Designing a nanobody against MazF

The target is the mRNA interferase MazF from Paenibacillaceae: MDKDPEISEIWTARIYFKGKVGKNKPRPVLIINFQEESGEYTIQEITSVKPKDPPTYYDGFKKVIEKWKESGLDEPSYVKCAPTNTHKVERVRLKDYIGITSEDDFEAIIEKIFDSRKLPK

The starting nanobody, numbered sequentially rather than by an antibody scheme, is: EVQLVESGGGLVKPGGSLRLSCAASGFKIRFYRMFWFRQAPGKEREFVSAISLGRRPKYADSVKGRFTISRDNAKNSLYLQMNSLRAEDTAVYYCVTMLLDGGPLEEYWGQGTLVTVSS

Every structure and binding effect here is computed, not measured.

Trial 1. Q: The starting binder has no reliable pose from which to read contacts. What is your best estimate: does Leu100→Ile, in CDR3, strengthen, weaken or preserve binding? A: It strengthens predicted binding and is carried forward. Ile100 rests against target Ile32, Phe114 and Arg117, and its backbone hydrogen-bonds to target Asn33. Branching nearer the backbone may suit this largely hydrophobic patch.

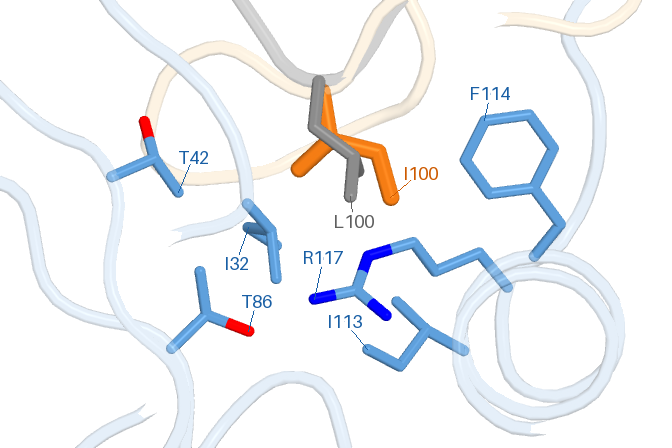
Leu100→Ile near target Ile32, Phe114 and Arg117, with the old side chain gray, the new one orange and target residues blue. Throughout, dashed lines are the polar contacts of just the one model drawn; the description keeps to bonds found in a majority of the models.

Trial 2. Q: Binder Ile29 in CDR1 has no lasting contact, while in CDR3 Met98 grazes target Phe114 and Leu119 and the Gly103 backbone hydrogen-bonds to target Arg117. Would Ile29→Leu, Met98→Val and Gly103→Pro be preferred over the best design so far? A: No, the variant is predicted to bind worse. Val98 packs more closely and Pro103 keeps the bond, but binder Ile100 leaves target Arg117. No single mutation can be blamed.

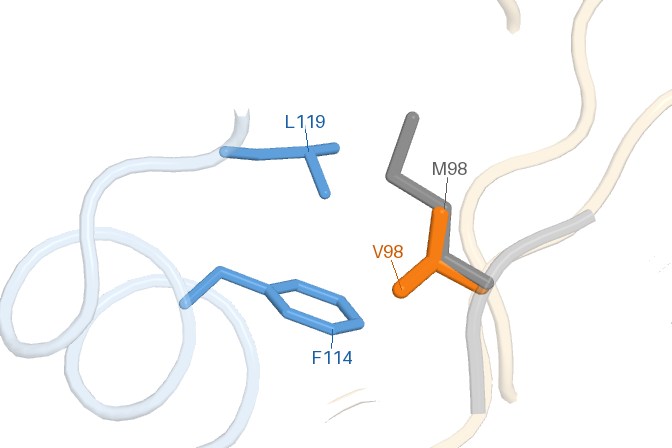
Met98→Val beside target Phe114 and Leu119.

Trial 3. Q: In CDR3, the Gly102 backbone hydrogen-bonds to target Thr42, Leu105 lies against target Phe114 and Arg117, and Glu107 brushes target Pro120. Do Gly102→Ala, Leu105→Phe and Glu107→Asp improve binding, or are they a liability? A: Together, a predicted liability. All three gain contacts, but the Thr42 bond goes, and binder Ile100 and Gly103 lose target Arg117. Those losses may outweigh the added packing.

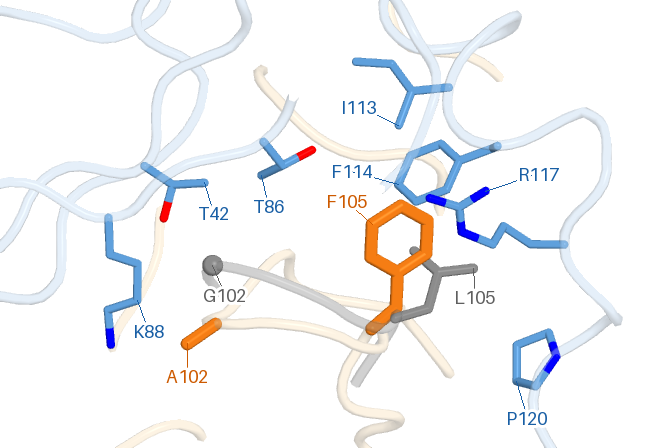
Leu105→Phe and Gly102→Ala with target Thr42, Lys88, Phe114 and Arg117.

Trial 4. Q: Binder Glu107 only skims target Pro120. Is the Glu107→Thr variant predicted to be the better binder? A: No, it is predicted comparable and is not kept. Threonine touches Pro120 just as lightly, suggesting that this peripheral position does not need a charge.

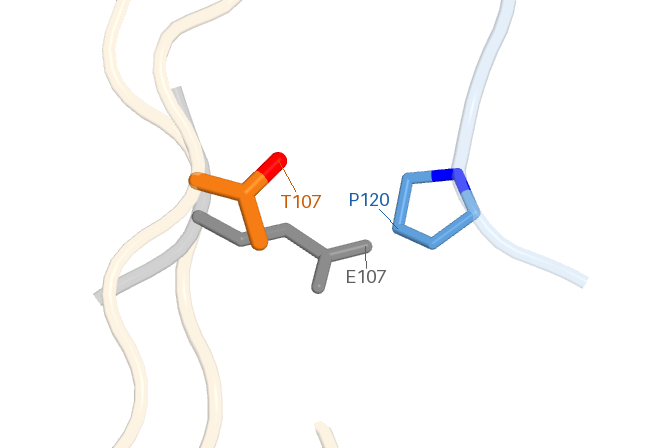
Binder Glu107→Thr beside target Pro120.

Trial 5. Q: Arg33 in CDR1 lightly touches target Phe114. Does Arg33→Pro strengthen or weaken the complex? A: It weakens the modelled complex. Proline sits against Phe114, but the binder shifts: its Phe31 leaves target Ile7, and its Tyr32 loses a hydrogen bond to target Asn33. Proline's constrained backbone may displace these neighbours.

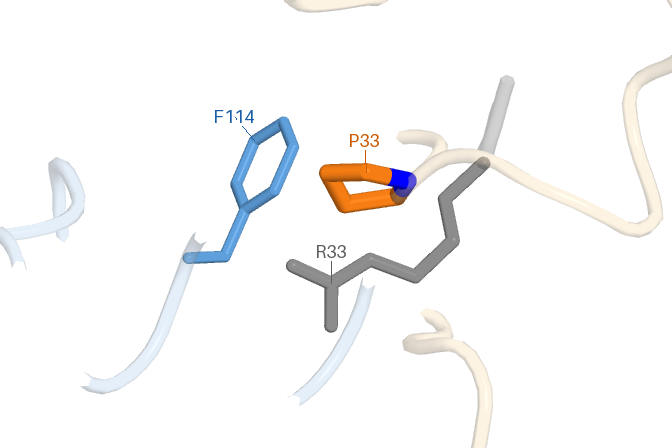
Arg33→Pro next to target Phe114.

Trial 6. Q: Arg56 in CDR2 forms a salt bridge with target Glu107. Would you estimate that Arg56→Lys strengthens, weakens or preserves binding? A: It preserves predicted binding, and arginine stays. Lysine finds no stable partner, so the bridge probably contributes little.

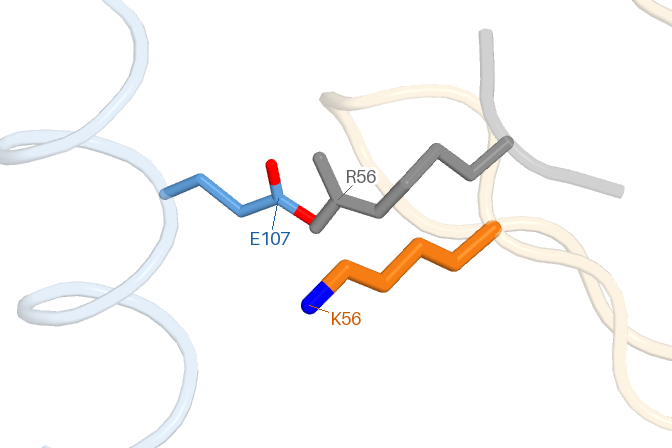
Arg56→Lys with target Glu107.

Trial 7. Q: Ser52 in CDR2 hydrogen-bonds to target Glu107, as the binder's Gly102 backbone does to target Thr42. Would Ser52→Glu with Gly102→Ala be preferred over the best design so far? A: No, predicted binding is far worse, and no dependable pose emerges. Glutamate may repel target Glu107, and alanine may disturb the loop at Thr42, but the effects are not separated.

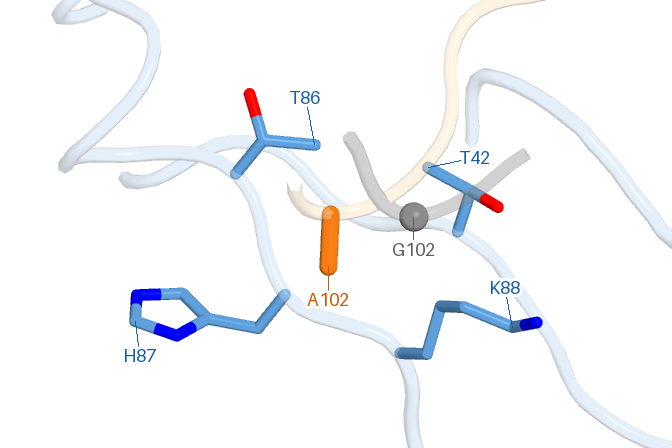
Gly102→Ala near target Thr42, Thr86 and Lys88.

Trial 8. Q: Binder Ile100 occupies the patch around target Ile32 and Phe114. Binder Asp101 hydrogen-bonds to target Gln35 and pairs with target Lys88, while binder Glu107 grazes target Pro120. Do Ile100→Tyr, Asp101→Tyr and Glu107→Arg improve binding, or are they a liability? A: A large predicted liability. The binder cannot be placed with confidence, so crowding by two adjacent rings is only a guess.

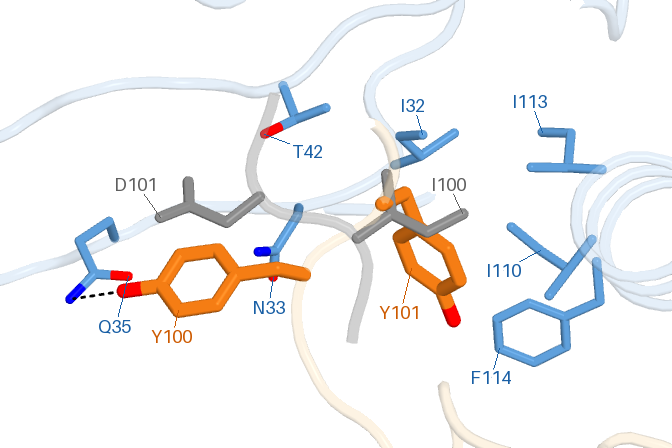
Ile100→Tyr and Asp101→Tyr among target Ile32, Gln35 and Phe114.

Trial 9. Q: Binder Leu105 leans on target Phe114 and Arg117. Is the Leu105→Trp variant predicted to be the better binder? A: No, it is predicted worse, and its pose is uncertain. Tryptophan is also hydrophobic, but may be too bulky for this space.

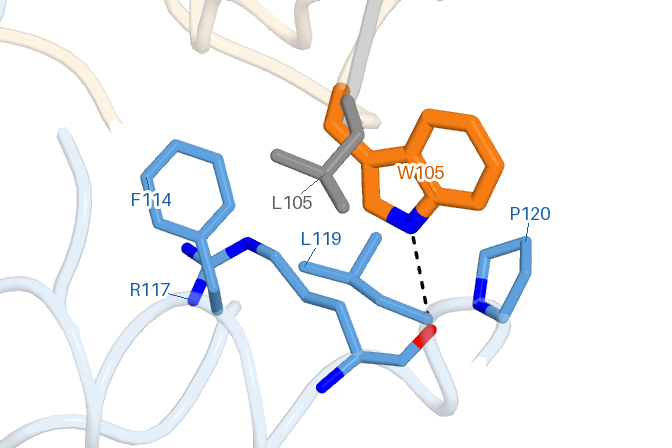
Leu105→Trp with target Phe114, Arg117 and Leu119.

Trial 10. Q: The backbones of binder Gly102 and Gly103 hydrogen-bond to target Thr42 and Arg117, respectively. Do Gly102→Tyr and Gly103→Ala strengthen or weaken the complex? A: They weaken it, by this prediction. Tyr102 meets target Lys88 and Ala103 brushes Arg117, but both bonds disappear. Glycine's small size and flexibility probably let this loop approach closely.

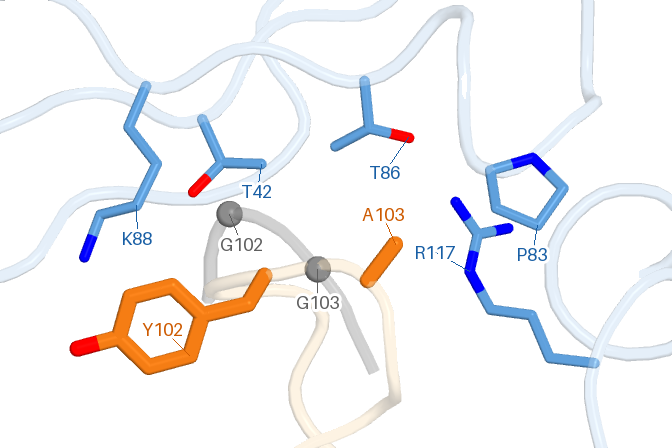
Gly102→Tyr and Gly103→Ala near target Thr42, Lys88 and Arg117.

Trial 11. Q: Phe31 in CDR1 rests on target Ile7, binder Arg56 pairs with target Glu107, and binder Leu105 contacts target Phe114 and Arg117. By your estimate, do Phe31→Ile, Arg56→Lys and Leu105→Phe strengthen, weaken or preserve binding? A: They greatly weaken predicted binding, leaving no trustworthy pose. Since Arg56→Lys alone is neutral, altered hydrophobic fit at 31 or 105 is the likelier cause.

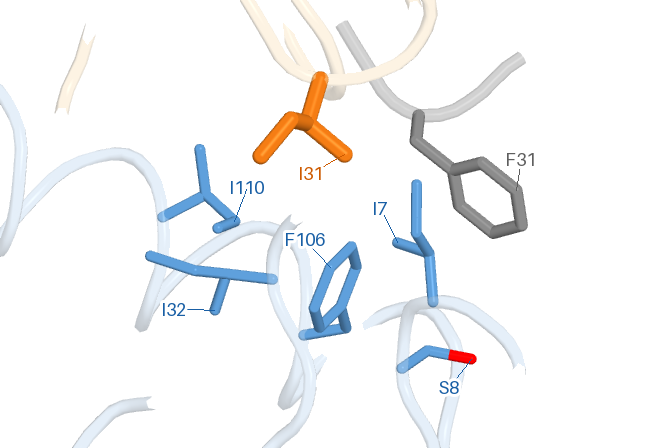
Phe31→Ile among target Ile7, Phe106 and Ile110.

Trial 12. Q: The backbone of Gly54 in CDR2 hydrogen-bonds to target Glu107, while Leu99 in CDR3 has no consistent partner. Would Gly54→Leu with Leu99→Gln be preferred over the best design so far? A: Yes, it is predicted to bind far better, and both mutations are kept. Leu54 retains the bond and lies along target Glu103, Asp104 and Glu107. Gln99 hydrogen-bonds to target Gln35, taking over from binder Asp101. The backbones of binder Leu53 and Ile100 also gain bonds to target Glu107 and Thr42, respectively. Covering the helix and supplying a polar partner may both help.

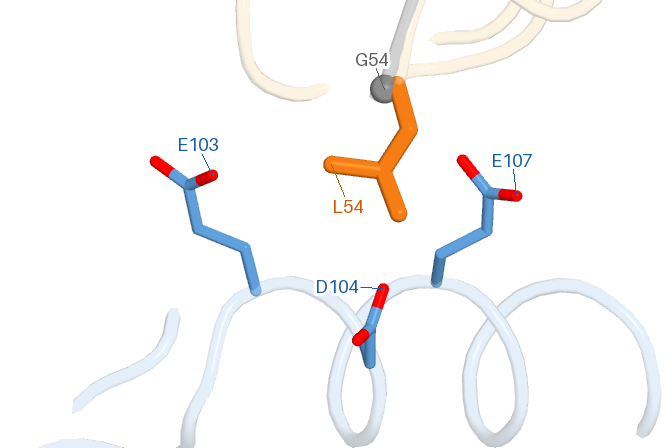
Gly54→Leu beside target Glu103, Asp104 and Glu107.

Trial 13. Q: Tyr32 in CDR1 contacts target Ile7 and hydrogen-bonds to target Asn33, while binder Arg33 and Leu105 now both press against target Phe114. Do Tyr32→Asn, Arg33→Pro and Leu105→Pro improve binding, or are they a liability? A: A severe predicted liability, with no clear pose. Losing the ring may cost packing, and the prolines may distort their loops.

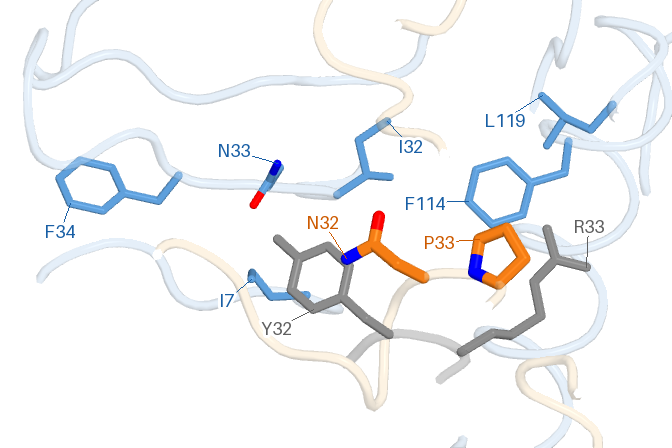
Tyr32→Asn and Arg33→Pro with target Ile7, Asn33 and Phe114.

Trial 14. Q: Binder Ser52 hydrogen-bonds to target Glu107. In CDR3, Asp101 touches target Gln35 and forms a salt bridge with target Lys88, while Pro104 has no persistent contact. Is the variant with Ser52→Thr, Asp101→Val and Pro104→Glu predicted to be the better binder? A: Yes, predicted better, and all three are carried forward. Thr52 keeps the hydrogen bond, Val101 stays against Gln35 without the salt bridge, and Glu104 finds no steady partner. These contacts do not explain the gain.

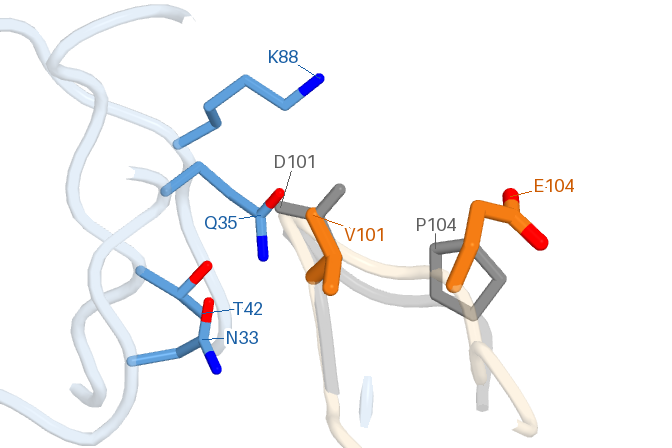
Asp101→Val and Pro104→Glu with target Gln35 and Lys88.

Trial 15. Q: In CDR1, Gly26 grazes target Glu36, and Arg33 now contacts target Phe114 and Lys121 and hydrogen-bonds to the target's Pro120 backbone. Binder Gln99 bonds to target Asn33 and Gln35. Do Gly26→Arg, Arg33→Pro and Gln99→His strengthen or weaken the complex? A: They sharply weaken the modelled complex. Arg26 has no stable contact, Pro33 keeps only Phe114, and His99 makes neither hydrogen bond. The binder shifts, drawing its Phe31 and Tyr32 off target Ile7. The resemblance to trial 5 suggests that proline contributes.

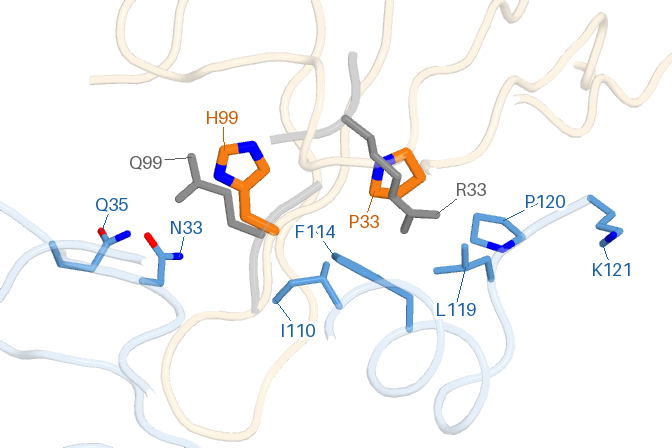
Arg33→Pro and Gln99→His with target Asn33, Gln35, Phe114 and Pro120.

Trial 16. Q: Binder Arg33 engages target Phe114, Pro120 and Lys121, and Lys58 in CDR2 just reaches that same lysine. What is your estimate: does Arg33→Pro with Lys58→Asp strengthen, weaken or preserve binding? A: It greatly weakens predicted binding. Despite its opposite charge, Asp58 forms no lasting pair with Lys121. Pro33 retains only Phe114, and the pose moves, again separating binder Phe31 and Tyr32 from target Ile7. Proline is a likely contributor here too.

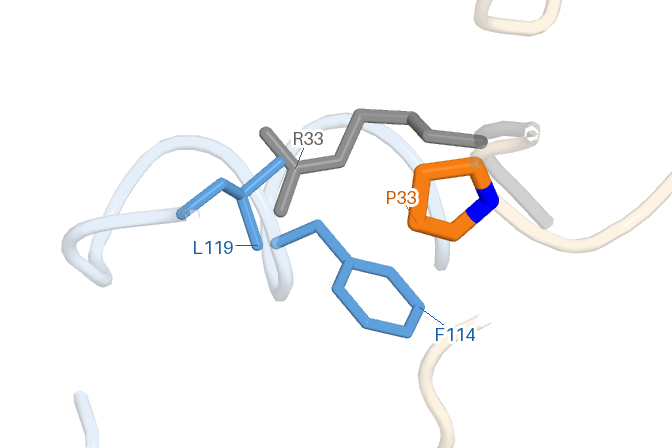
Arg33→Pro near target Phe114 and Leu119, with the old binder overlaid on the new pose.

The best design overall carries Ser52→Thr, Gly54→Leu, Leu99→Gln, Leu100→Ile, Asp101→Val and Pro104→Glu. It has a confidently modelled interface and is predicted to bind far better than the start. Its sequence is: EVQLVESGGGLVKPGGSLRLSCAASGFKIRFYRMFWFRQAPGKEREFVSAITLLRRPKYADSVKGRFTISRDNAKNSLYLQMNSLRAEDTAVYYCVTMQIVGGELEEYWGQGTLVTVSS

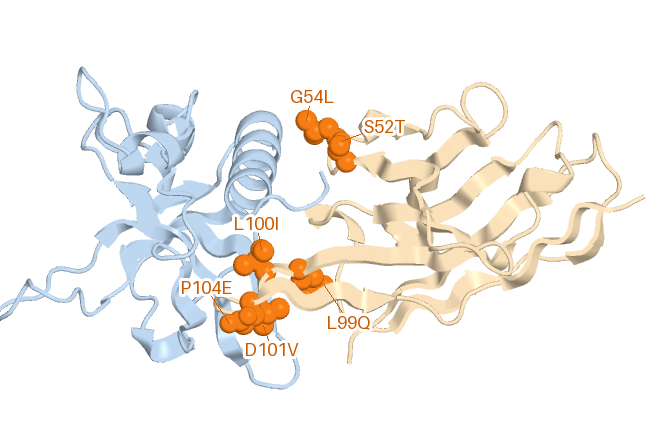
The final complex, with the target pale blue, the binder pale orange and side chains that differ from the start as orange spheres.

What does this target want from a binder? In CDR3, the predictions favor isoleucine at 100, against target Ile32 and Phe114; this is the only gain traced to a single mutation. They also favor a design with glutamine at 99, bonding to target Asn33 and Gln35, and glycines at 102 and 103, the first bringing its backbone to target Thr42. A compact valine at 101 and a medium-sized leucine at 105 complete this arrangement.

In CDR2, the favored design has a small hydroxyl side chain at 52 for target Glu107, and leucine at 54 along the same helix. In CDR1, it keeps aromatic rings at 31 and 32 against target Ile7, and arginine at 33 reaching the end of the target chain.

The predictions argue against proline at binder position 33 and tryptophan at 105. Less firmly, because the mutations come in groups, they disfavor glutamate at 52, tyrosines at 100 and 101, and replacing glycines 102 and 103 or the rings at 31 and 32. The salt bridges from binder positions 56 and 101 appear dispensable, so the predictions seem to reward well-fitted packing and hydrogen bonds more than charge pairing.